# Nanobody design against the PH domain of oxysterol-binding protein-related protein 1

The target is the PH domain of human oxysterol-binding protein-related protein 1.

Target sequence: LKRYEGPLWKSSRFFGWRLFWVVLEHGVLSWYRKQPDAVHNIYRQGCKHLTQAVCTVKSTDSCLFFIKCFDDTIHGFRVPKNSLQQSREDWLEAIEEHSA

Starting nanobody, numbered sequentially along the chain: EVQLVESGGGVVQPGGSLRLSCAASGFTFSKYAMYWYRQAAGIERELIAAITSKGKTFYVDSVKGRFTISRDNSENTMYLQMNSLRAEDTGLYYCATEVTYNDDRSAEYWGQGTLVTVSS

The predicted pose of the binder on its target:
Amino acid sequence: LKRYEGPLWKSSRFFGWRLFWVVLEHGVLSWYRKQPDAVHNIYRQGCKHLTQAVCTVKSTDSCLFFIKCFDDTIHGFRVPKNSLQQSREDWLEAIEEHSA
Amino acid sequence: EVQLVESGGGVVQPGGSLRLSCAASGFTFSKYAMYWYRQAAGIERELIAAITSKGKTFYVDSVKGRFTISRDNSENTMYLQMNSLRAEDTGLYYCATEVTYNDDRSAEYWGQGTLVTVSS
């Protein structure tokens, strides 16, 4: 599996939407405050195993998607609107490759 | 403070059985999904089985029907019963979990691994 990474807004029950540098690697989704932390693999803020994960979207919002994990937790993400190199669909494809 | 310690690995002939244990401490074991991975020489660590806090299980095709994952929340221990072992099951077996500390913070933890060798 290829490492895939970039900025995503992640939903938080207590803090609203927060921007992270998100990394997909070895079937695990990880998020860091900033790209240099991800490069050095330091200060990881959180992670989730993607085994059997299922993604869902809303047709009315092309930046929004959700991941339902094996443990039934649901995590919301938004692709930054000015992302020229990564669409929501790019993220969905990468996540599905890491969840098979 | 979180610790995962695997045990039960060893050398076994093809067709044999082993039972692996993963002793957990430093977190509320009963709340979290647990995972078994294995790593054979020269390849990436691969997920082989998983179990949720409520007992829902998952197995990759290569072990389905031969391996059984289970957990005992009163003993803070996860198990992997490995039957009908084959040479390709040889490798280092790890347990893993992810512990959530608040809404957007979590950490991944791994044991040191226990070696399983299947050879004639």

Every structure and binding effect described here is computed, not measured.

## 1. K56R/T57I/E108L

K56R/T57I/E108L is predicted to strengthen binding and becomes the parent sequence. In CDR2, Arg56 keeps the lysine's salt bridge to target Asp72 and hydrogen bond to the backbone of target Phe70, while Ile57 stays peripheral. In CDR3, Leu108 rests against target Arg44, where glutamate formed a salt bridge. That bridge appears dispensable, but no single mutation can take the credit.

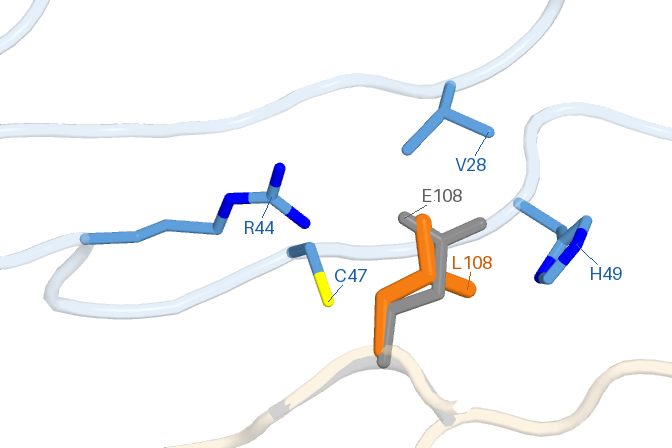
E108L beside target Arg44, Cys47 and His49, with the old side chain gray, the new one orange and target residues blue. Only one of the repeated predictions is pictured each time, with dashes for its possible hydrogen bonds; the description keeps to bonds found in a majority of the models.

## 2. R56H/D103I/R105H

Computed binding goes down sharply with R56H/D103I/R105H. The variant cannot be placed reliably on the target. In the parent sequence, CDR3 residues Asp103 and Arg105 only graze the surface, whereas Arg56 pairs with target Asp72. A shorter, mostly neutral histidine would probably lose that pairing, although any of the mutations could contribute.

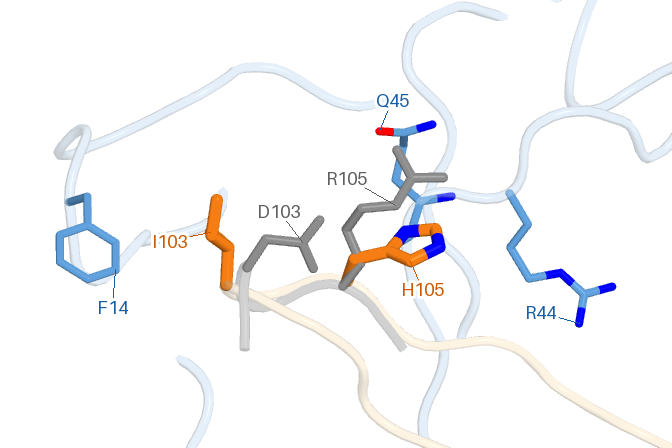
D103I and R105H with target Phe14, Arg44 and Gln45.

## 3. A33M/I51S/T52F

A33M/I51S/T52F comes out far behind in the prediction, with no dependable model of the complex. The parent's Ala33 in CDR1 and Thr52 in CDR2 both lie against target Phe70, so larger side chains may crowd that ring. Position 51 usually faces a nanobody's core, where serine could undermine the support for CDR2.

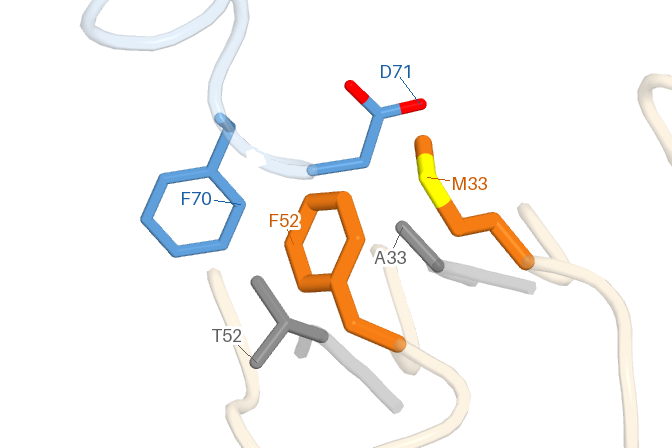
T52F and A33M with target Phe70 and Asp71.

## 4. A33T/R56K/F58N

A33T/R56K/F58N leaves computed binding about level and is not kept. Lys56 makes the same contacts as arginine. In CDR2, Asn58 hydrogen-bonds to target Thr51 and still meets Gln52 and Phe70, but binder residues 33 and 35 lose their packing against Phe70. Polar gains may offset the lost nonpolar contact.

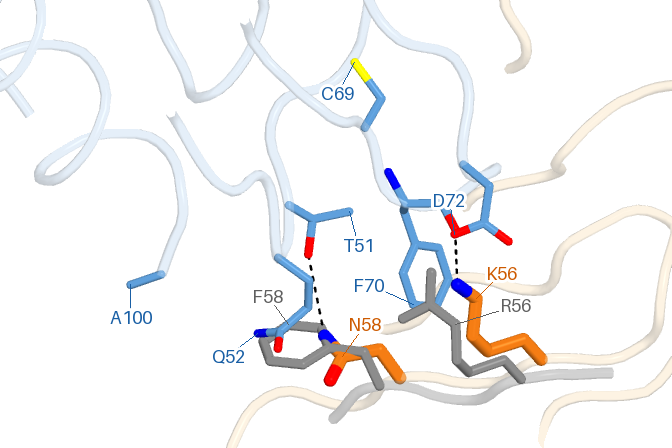
F58N and R56K with target Thr51, Gln52, Phe70 and Asp72.

## 5. R56M/N102M/D103F

R56M/N102M/D103F is computed to be unfavorable. Met56 still touches target Phe70 but loses both the hydrogen bond and the salt bridge to target Asp72. In CDR3, Met102 finds no lasting partner, while Phe103 settles against target Phe14 and Phe15. The added aromatic contact apparently fails to repay the polar losses, which include the bond from binder Glu98 to the backbone of target His49.

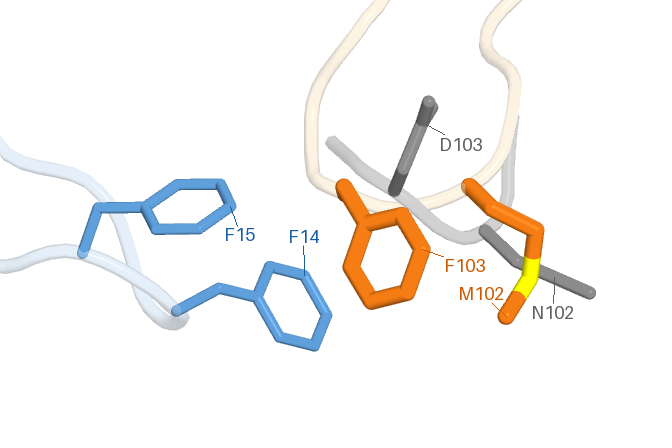
D103F and N102M with target Phe14 and Phe15.

## 6. R56K/F58Y/E98D

R56K/F58Y/E98D is predicted to weaken binding. Lys56 preserves its position's contacts, and Tyr58 adds a hydrogen bond to target Gln52. In CDR3, Asp98 keeps the salt bridge to target Lys48 and the bond to the His49 backbone, but loses the bond to that histidine's side chain. Aspartate's shorter reach is a plausible cause, though it is not tested alone.

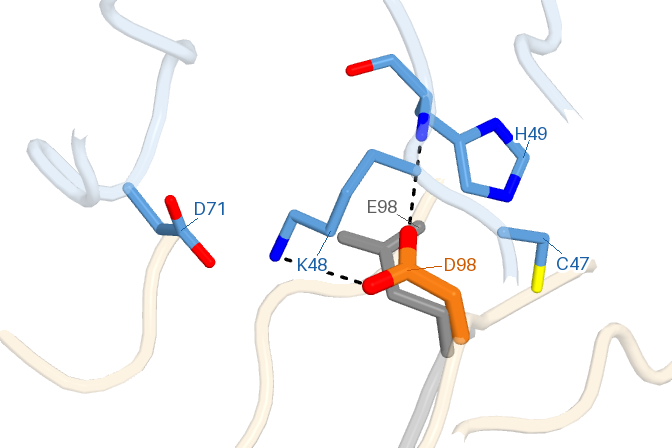
E98D with target Cys47, Lys48, His49 and Asp71.

## 7. A33T/T52S/R56K

A33T/T52S/R56K comes out ahead in the prediction and is carried forward. All three positions still contact target Phe70, and Lys56 retains both polar interactions. Variant 4 shares A33T and R56K without a gain, so Ser52, keeping Phe58, or both may matter. The nearly unchanged contacts do not explain the improvement.

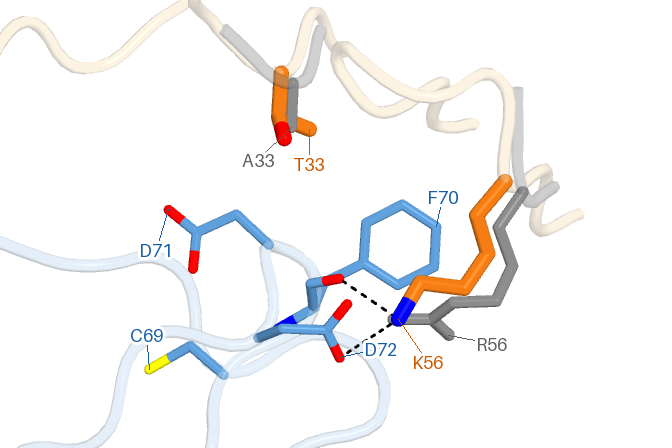
R56K and A33T with target Phe70, Asp71 and Asp72.

## 8. T33M

T33M is roughly neutral in the prediction, so Thr33 stays. Methionine reaches target Asp71 as well as Phe70, while binder Ala50 and Ser52 lose contact with that ring, suggesting an even trade. Its tolerance here hints that the other mutations account for the large drop in variant 3.

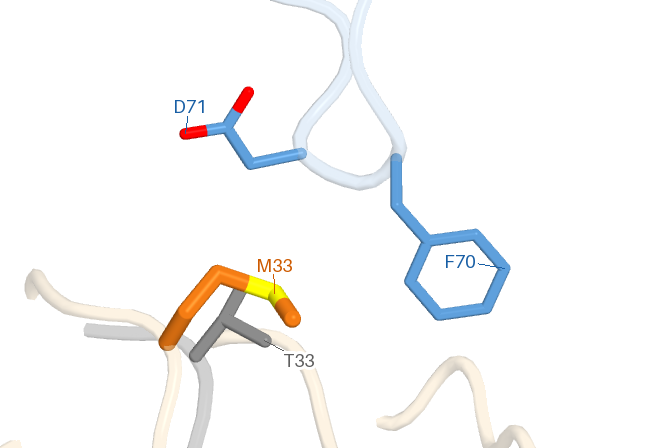
T33M with target Phe70 and Asp71.

## 9. F58H

Computed binding hardly moves with F58H, and the parent sequence stands. Histidine covers target Thr51, Gln52 and Phe70 as phenylalanine does, and adds a hydrogen bond to the backbone of target Ala100. This site seems to accept a polar ring without rewarding it.

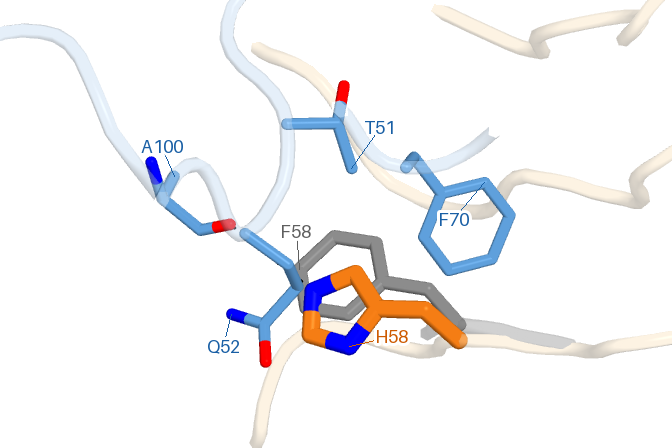
F58H with target Thr51, Gln52, Phe70 and Ala100.

## 10. A107P

With A107P, computed binding goes up, and the mutation joins the parent sequence. This CDR3 position makes little direct contact: alanine brushes target Cys47, and proline brushes Gln45 and Gly46. Elsewhere, binder Glu98 gains contact with target Cys47, Asp103 with target Lys10, and Asp104 with target Arg18, although binder Ser106 loses a hydrogen bond. Proline restricts the backbone and may hold the loop in a shape that suits the target.

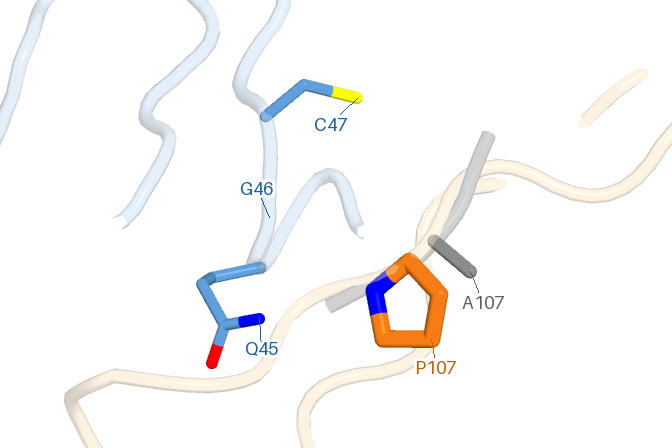
A107P with target Gln45, Gly46 and Cys47.

## 11. A50M/K56L/D103H

A50M/K56L/D103H is computed to be strongly unfavorable. Leu56 keeps contact with target Phe70 but forfeits the hydrogen bond and salt bridge, echoing methionine in variant 5. Binder Lys54 picks up target Asp72 without rescuing the variant. Met50 adds bulk in CDR2 beside target Thr51, and His103 loses the backbone bond to target Lys10, so the cost may be shared.

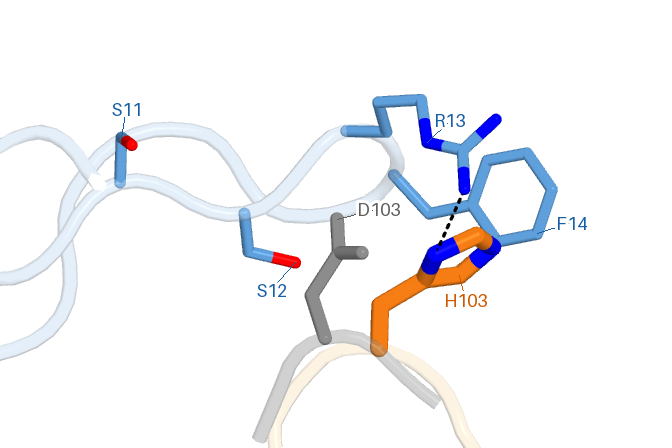
D103H with target Ser11, Ser12, Arg13 and Phe14.

## 12. Y35S

Y35S is predicted to weaken binding greatly, and no trustworthy pose emerges. In the parent sequence, this CDR1 tyrosine lies against target His49. The single mutation shows that the prediction depends heavily on Tyr35, probably because serine cannot replace its broad ring surface.

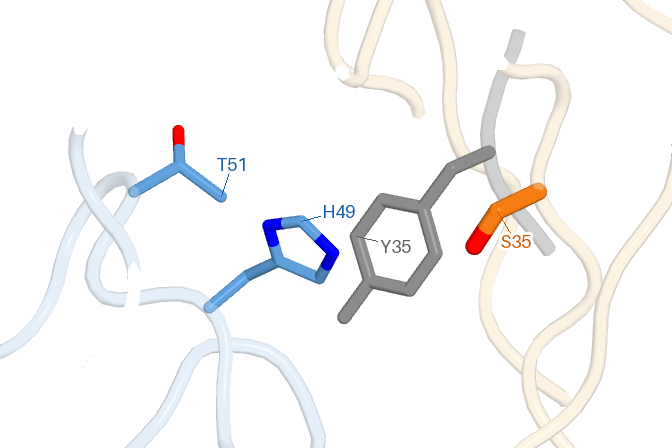
Y35S with target His49 and Thr51.

## 13. T33A/I57T/P107E

T33A/I57T/P107E is inferior by the score. Ala33 still meets target Phe70, and Thr57 remains marginal. Glu107 gains a salt bridge to target Arg44, but two contacts that arrived with proline disappear: Glu98 with target Cys47 and Asp103 with target Lys10. This fits a loop-shaping role for Pro107, though the two reversions may also count.

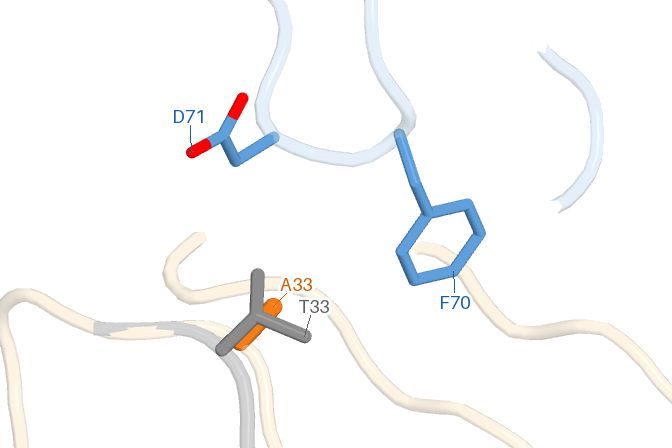
T33A with target Phe70 and Asp71.

## 14. S52F/F58T/E98D

S52F/F58T/E98D falls far behind in the prediction, leaving its contacts too uncertain to read. Phe52 may crowd target Phe70, as suspected in variant 3, while Thr58 removes a ring from the same patch. Asp98 may again fall short of the target's His49 side chain. These effects cannot be separated.

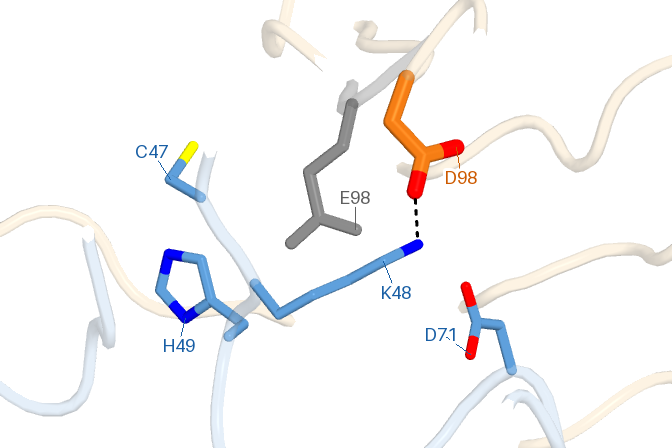
E98D with target Cys47, Lys48, His49 and Asp71.

## 15. I57L

I57L makes no clear difference to computed binding and is not adopted. Both isomers only skim target Phe70, with leucine also near Gln52, as fits a conservative swap at the edge of the interface.

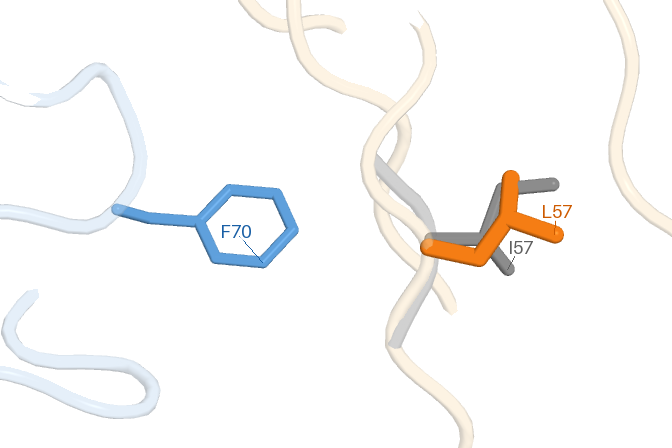
I57L with target Phe70.

## 16. D103S/R105M/L108N

Computed binding drops steeply with D103S/R105M/L108N. Ser103 hydrogen-bonds along target Lys10 to Arg13, Asn108 adds a bond to target His49, and Met105 stays as peripheral as arginine. However, binder Glu98 and Ser106 lose their bonds to the backbone of target His49 and Gln45, respectively. The new bonds may come at the expense of CDR3's alignment with that strand.

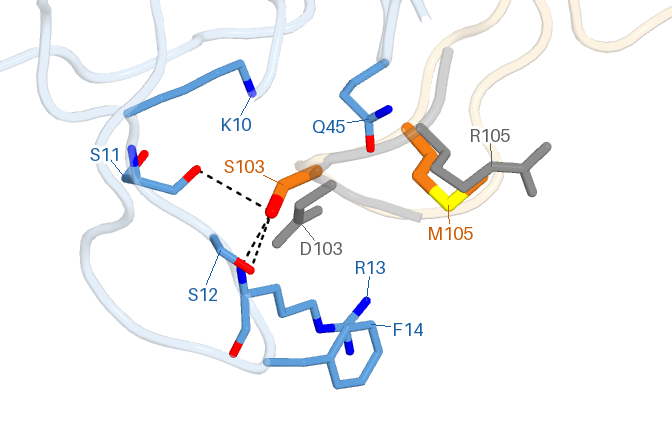
D103S and R105M with target Lys10 to Phe14 and Gln45.

## What the predictions favor

The best design is variant 10, which carries A33T/T52S/T57I/A107P/E108L and is predicted to bind far better than the starting nanobody.

Final sequence: EVQLVESGGGVVQPGGSLRLSCAASGFTFSKYTMYWYRQAAGIERELIAAISSKGKIFYVDSVKGRFTISRDNSENTMYLQMNSLRAEDTGLYYCATEVTYNDDRSPLYWGQGTLVTVSS

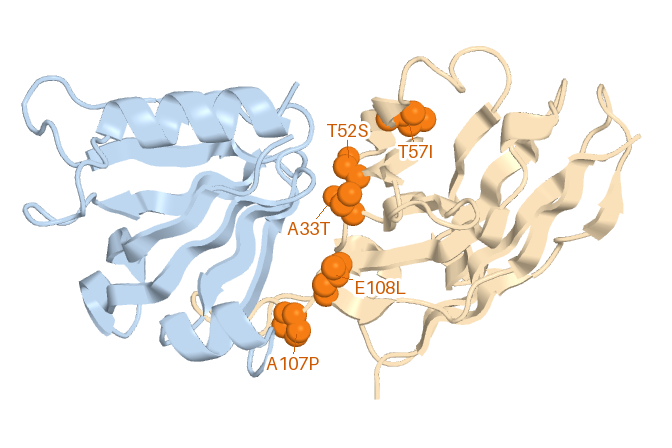
The final complex, with the target pale blue, the binder pale orange and side chains that differ from the start as orange spheres.

The modelled interface centers on target His49 and Phe70. Around His49, the predictions favor an aromatic ring at binder position 35 and, less certainly, the full reach of Glu98, which also pairs with target Lys48. Framework Tyr37 hydrogen-bonds to the same histidine but is untested.

Around Phe70, they favor small residues at binder positions 50 and 52, with lysine or arginine at 56 to engage the target's Phe70 backbone and Asp72. Binder positions 33, 57 and 58 accept some variation. In CDR3, they favor Pro107, with Leu108 beside it and Ser106 paired to the backbone of target Gln45 and Cys47.

The clearest thing to avoid is replacing Tyr35 with a small side chain. Combined mutations also argue against an uncharged residue at 56, phenylalanine at 52, aspartate at 98 and replacing Asp103. Extra hydrogen bonds or salt bridges do not reliably raise predicted binding, especially when existing bonds to the target's backbone are lost.